# Minibinder design against a Burkholderiaceae polymer-forming cytoskeletal protein

Target sequence: METTMFNVQAKHPATPTNLVFNNIIGAGSFIQGDQIIKGHLLISGECIGNLKFDLATEDTAVVDLNGVMRGDITCKNAIVIGRVEGNLRVENRLEIYPSAIVNGDIDYGQIFIHADARVNGQLHCLLDDAESLQATPKSESVAKLKAV

Starting binder: SSFSFDLDNPRELARLLREDPELLKLFLKLLKKHNIEVPESVKDLFLYPGGDSEDDEEKLVRYIRKILNGFRVKSHSSSFKKFKRLAKRRRERQ

Predicted complex (target, then binder):
């Protein structure tokens, strides 16, 4: 009955170890250059350059406690425990842990920022852009707004 | 000045939200509108009566500062402006 994979809900510490990582940049590693990523990525070393995830899948970028990401990340989901120097575009869910330092602007679908996290930059909800595109209703639809 | 609150000041906003549960509900609705999930630990900081702890107040102020700084985009500014108007009207009635 040995399970080969943990599918444990949020009862474990909020750690990235409940994901199966396809890509691992280990502690002490150094990667430089722009990368196209498919699958979950764990960064425990230093990354310099822009990371562009395949947005057709629900993959998660994790910047681990000792991880340092310098550059921009575009992905579906992200968890920041370590350090990011650059902008984040996280189309679904971004979670920023208490130990995290993020210096750069953040575009997000949904965001969770722990109280002790250090985030320096603007926050922009991507759903607001979609709403803004459709926010010029015909004049008659304004009267219906108050029914909600 | 006699009833003037600077709701762009994170410390003043934090204090008001701790004092006024209905205003807190409106602020949490504002955050939910922008898909900002509030940590349970932050919600507890609003609700706990140990409000004279300097560490707890500073933690709440830091959280609110991050949120307010993030709301500098024009569309978010409109939502926050409406919240500020409601907040001022509530305080005048008290």
């Amino acid at each position: 009955m040995e399970t080969t994979m943990f599918n444990v809900q949020a009862k474990h510490p909020a750690t990235p170890t409940n994901l199966v990582f396809n890509n691992i940049i280990g502690a002490g590693s150094f990667i430089q250059g722009d990368q196209i990523i498919k699958g979950h990525l764990l960064i425990s070393g230093e990354c310099i350059g822009n990371l562009k995830f395949d947005l057709a899948t629900e993959d998660t970028a994790v910047v681990d406690l000792n991880g340092v990401m310098r550059g921009d990340i575009t992905c579906k989901n992200a968890i920041v425990i370590g350090r990011v120097e650059g902008n984040l575009r996280v189309e679904n869910r971004l979670e920023i842990y208490p130990s995290a330092i993020v210096n750069g602007d953040i575009d997000y679908g949904q965001i969770f920022i722990h109280a002790d996290a250090r985030v320096n930059g603007q926050l922009h909800c991507l759903l607001d852009d979609a709403e803004s595109l459709q926010a010029t209703p015909k004049s008659e639809s304004v009267a219906k707004l108050k029914a909600v | 000045s006699s009833f003037s609150f600077d709701l762009d000041n994170p410390r003043e906003l934090a204090r008001l939200l701790r004092e006024d549960p209905e205003l807190l509900k409106l602020f949490l609705k504002l955050l939910k509108k922008h898909n900002i999930e509030v940590p349970e630990s932050v919600k507890d900081l609003f609700l706990y009566p140990g409000g004279d702890s300097e560490d707890d107040e500073e933690k709440l102020v830091r959280y609110i500062r991050k949120i307010l700084n993030g709301f500098r985009v024009k569309s978010h500014s409109s939502s926050f402006k409406k919240f500020k108007r409601l907040a001022k009207r509530r305080r005048e009635r008290q």

All structures and binding outcomes here are computed, not measured.

## Trial 1

E37D makes the binder hold the target less tightly in the prediction. The binder's loop residue Glu37 forms a salt bridge with target Arg93, shares a backbone hydrogen bond with Ile111 and rests against Phe112. Aspartate keeps the charge but may be too short; the variant has no reliable pose to confirm this.

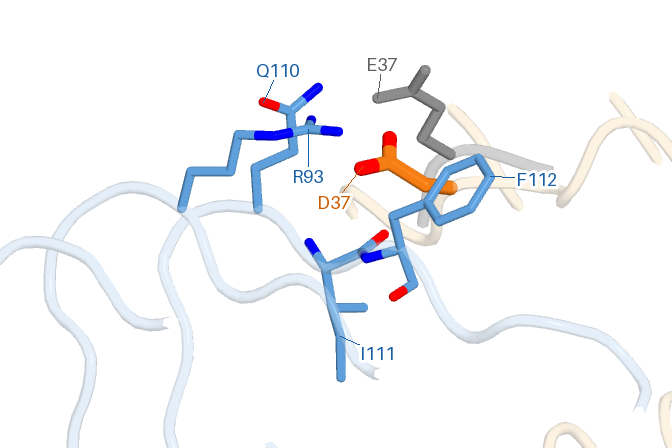
E37D laid onto the earlier pose near Arg93, Ile111 and Phe112, with the old side chain gray, the new one orange and target residues blue. Each close-up shows one of several predicted models, with close polar atoms joined by dashes; a bond that most other predictions lack is treated as absent in the text.

## Trial 2

With P39N in place, predicted binding rises, and this becomes the running best. Like proline, the new loop asparagine lies against target Phe112. Elsewhere, binder Lys59 gains a salt bridge with target Asp116, while binder Val42 leaves target Ala115. Removing proline's constraint may let the binder settle differently.

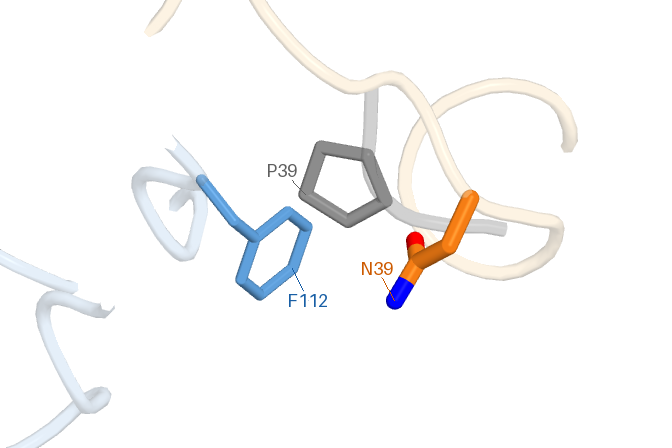
P39N beside target Phe112, with the old binder laid onto the new pose.

## Trial 3

G70S and K74Q, both in the binder's fourth helix, together weaken predicted binding. Gly70 only grazes target residues 121–123, whereas serine touches Leu123 and hydrogen-bonds to its backbone. Position 74 trades contact with target His124 for Asp128. Neither replacement can be blamed alone.

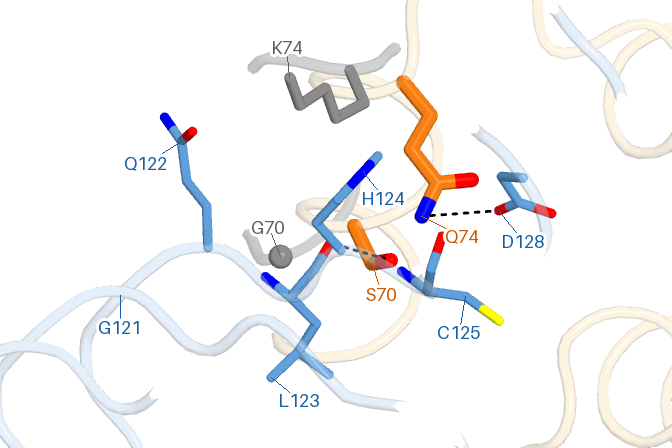
G70S and K74Q near target Leu123, His124 and Asp128.

## Trial 4

Put simply, E37S is expected to loosen the binder's grip. Serine keeps the contacts with target Ile111 and Phe112 and hydrogen-bonds to Gln110, but the Arg93 salt bridge disappears and the pose shifts. A neutral hydrogen bond seems a poor substitute for the charge pair.

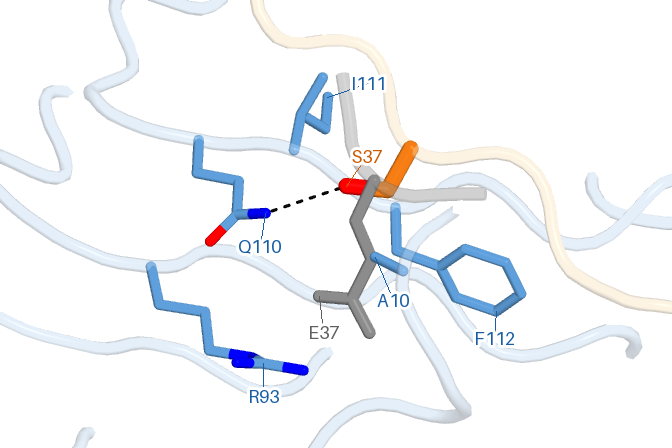
E37S with target Arg93, Gln110, Ile111 and Phe112.

## Trial 5

With L45F and N69Y, modelled binding falls. Binder Leu45, in the third helix, only brushes target Ala115, as Asn69 in the fourth does Gly121 and Gln122. Aromatic rings might fill such margins, but no dependable pose emerges, leaving the cause unclear.

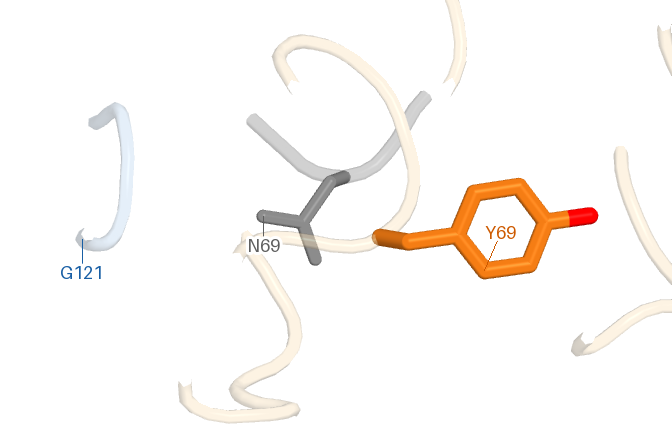
N69Y near target Gly121.

## Trial 6

R62N and Y63F in the fourth helix greatly weaken predicted binding. The pair removes binder Arg62's salt bridge with target Asp116 and the hydroxyl of binder Tyr63, a residue lightly touching target Ile113 and Ala115. The variant's placement is uncertain, and the two effects cannot be separated.

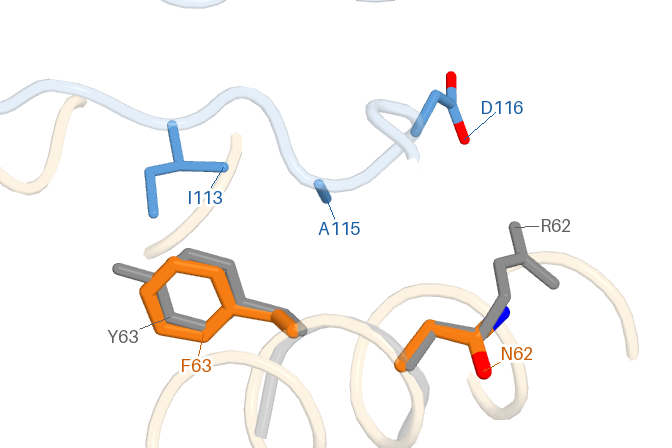
R62N and Y63F laid onto the earlier pose near target Ile113, Ala115 and Asp116.

## Trial 7

E37W makes the modelled complex less tight. Tryptophan lies against target Gln110 and Phe112 and keeps the Ile111 backbone bond, and binder Asn39, Val42 and Tyr63 gain contacts. The Arg93 salt bridge is again missing, which suggests that a well-placed charge matters more here than added surface.

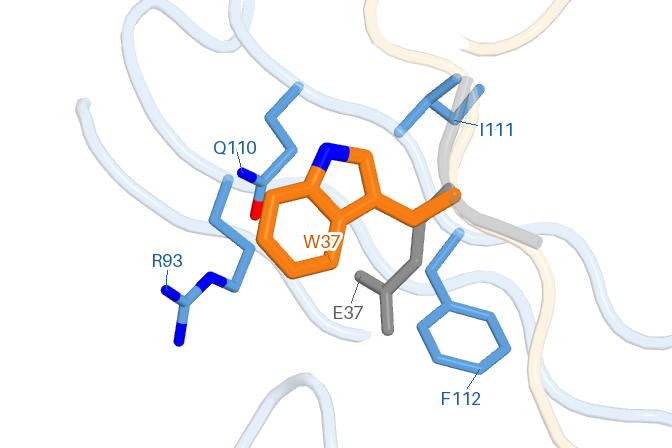
E37W with target Arg93, Gln110, Ile111 and Phe112.

## Trial 8

With H34F and E37R in place, computed binding drops. Binder His34, in the second helix, hydrogen-bonds to target Tyr108 through its backbone and also to Asp128. Phenylalanine lacks a polar side chain, and arginine at 37 could repel target Arg93. Without a trustworthy pose, either explanation remains tentative.

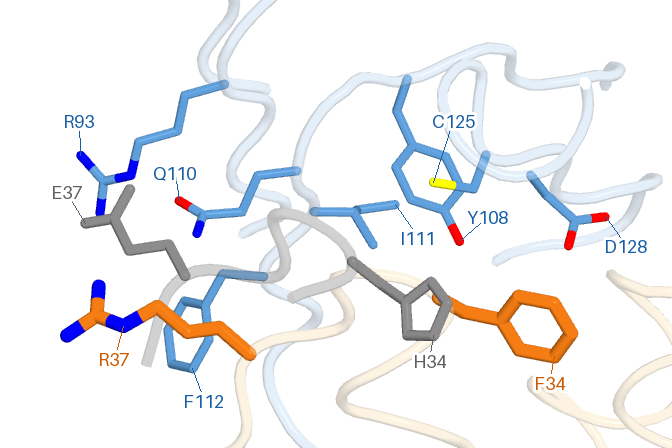
H34F and E37R near target Arg93, Tyr108, Phe112 and Asp128.

## Trial 9

R62N with K66I greatly strengthens predicted binding, and both are carried forward in the running best. Binder Asn62 gives up arginine's salt bridge with target Asp116 but takes over Lys66's hydrogen bonds to the backbone of Ala115 and Ala117. Ile66 keeps the contacts with target Ile113 and Val119, now with a wholly nonpolar side chain. Binder Tyr63 and Phe71 also settle against target Ile113 and Leu123, respectively.

The pair seems to divide lysine's polar and hydrophobic jobs between better-suited residues. R62N also appears in trial 6, so its value may depend on its neighbours; neither replacement is tested alone.

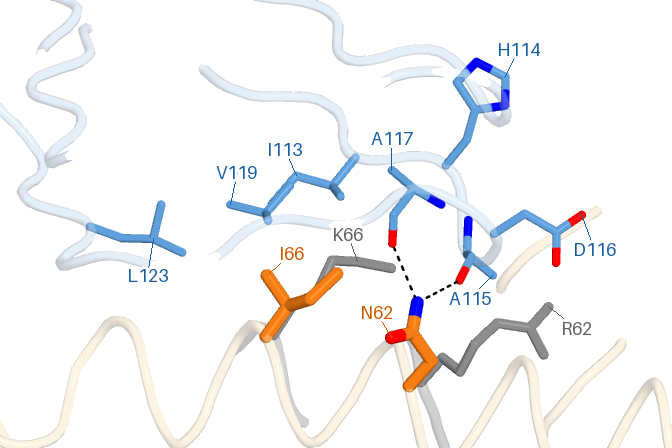
R62N and K66I with target Ile113, Ala115, Asp116, Ala117 and Val119.

## Trial 10

F3S is predicted to leave the binder sticking about as tightly as before, so the running best stands. Neither residue at this N-terminal loop position makes lasting contact with the target, which probably explains the indifference.

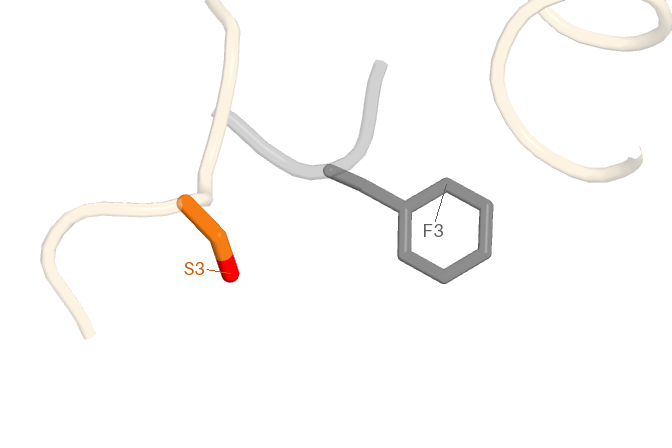
F3S, with the old binder laid onto the new pose and no target residue close enough to draw.

## Trial 11

With H34Q in place, modelled binding stays roughly level, and His34 is retained. Glutamine preserves the backbone hydrogen bond to target Tyr108 but loses the bond to Asp128, which therefore appears dispensable.

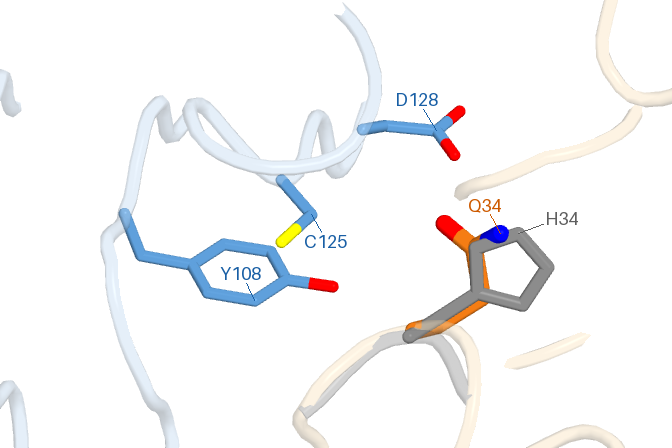
H34Q near target Tyr108, Cys125 and Asp128.

## Trial 12

D6E and E57V leave predicted binding essentially as is and are not kept. Neither binder position, in the N-terminal loop and fourth helix respectively, steadily touches the target before or after. Binder Phe71 loses contact with target Leu123 at little apparent cost.

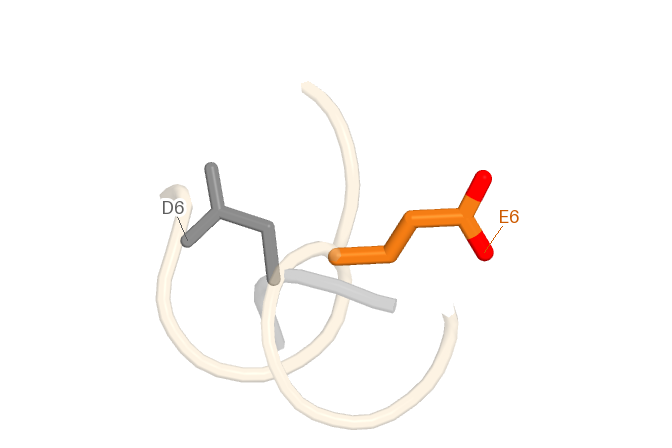
D6E, with the old binder laid onto the new pose and no target residue close enough to draw.

## Trial 13

Together, N62M and F71W make the predicted grip much weaker. Methionine's side chain cannot reproduce Asn62's hydrogen bonds to the target backbone at Ala115 and Ala117, and it makes no steady contact. Trp71 only skims target Leu123. Binder Tyr63 leaves target Ala115, while binder Asn69 gains a bond to Gly121's backbone. Losing Asn62's bonds is a plausible cause, though not an isolated one.

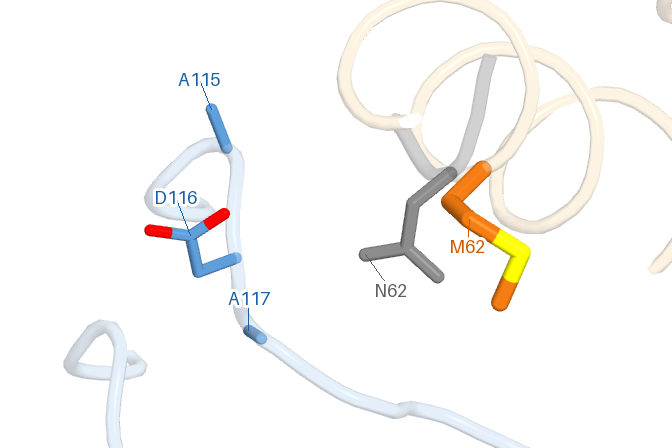
N62M near target Ala115, Asp116 and Ala117.

## Trial 14

With G70W in place, predicted binding falls sharply. In the running best, Gly70 shares a backbone hydrogen bond with target Leu123. Tryptophan touches Leu123 and hydrogen-bonds to target Tyr108, but the backbone bond is lost, as is binder Phe71's contact with Leu123. Its bulk probably keeps the helix from approaching the target strand closely.

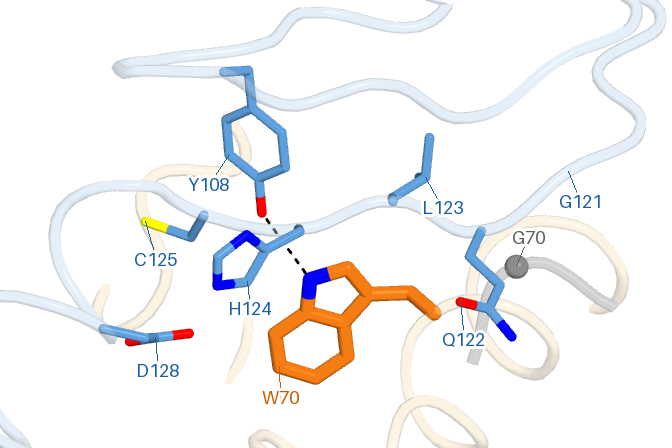
G70W with target Tyr108, Gln122 and Leu123.

## Trial 15

Y63H weakens computed binding. Binder Tyr63 covers target Ile113 and Ala115; histidine keeps Ile113 and hydrogen-bonds to its backbone, but leaves Ala115. Binder Lys59 and Lys74 gain contacts with target Ala115 and His124, respectively. The smaller, more polar ring may suit this nonpolar patch less well.

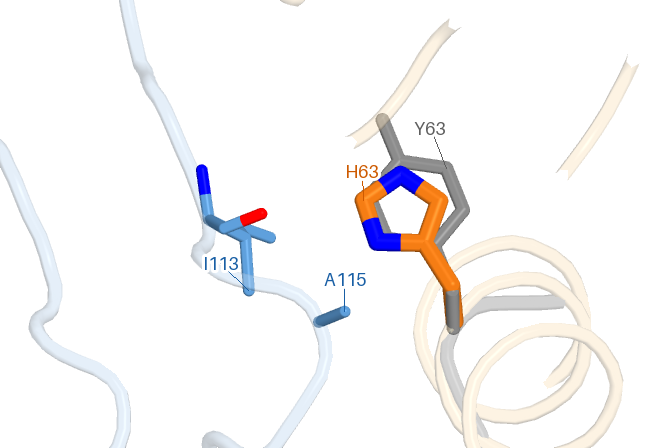
Y63H beside target Ile113 and Ala115.

## What the target wants

The best design comes from trial 9 and carries P39N, R62N and K66I. It has a confidently modelled interface and is predicted to bind far better than the starting binder.

Final binder: SSFSFDLDNPRELARLLREDPELLKLFLKLLKKHNIEVNESVKDLFLYPGGDSEDDEEKLVNYIRIILNGFRVKSHSSSFKKFKRLAKRRRERQ

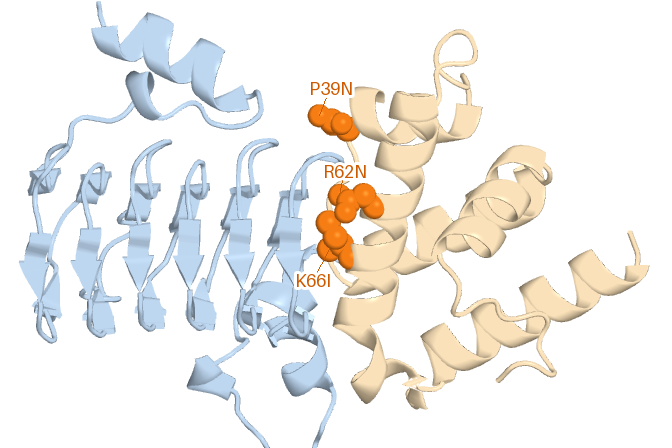
The final complex, with the target pale blue, the binder pale orange and side chains that differ from the start as orange spheres.

The predictions favor two binder segments working together. In the loop, Asn35 and Glu37 make backbone hydrogen bonds with target Ile111, and Ile36 rests against it. Position 37 does best as glutamate, reaching target Arg93, while asparagine at 39 outperforms proline beside Phe112. Just before the loop, position 34 accepts histidine or glutamine.

In the fourth helix, the predictions favor polar Asn62, bonding to the target backbone at Ala115 and Ala117, paired with hydrophobic Ile66 against Ile113 and Val119. Binder Lys59 supplies a positive charge for target Asp116, Tyr63 covers Ile113 and Ala115, and tiny Gly70 permits a close approach to Leu123.

They disfavor shortening or neutralizing Glu37, histidine at 63 and bulk at 70. The replacements tried at binder positions 3, 6 and 57, off the interface, offer no predicted gain.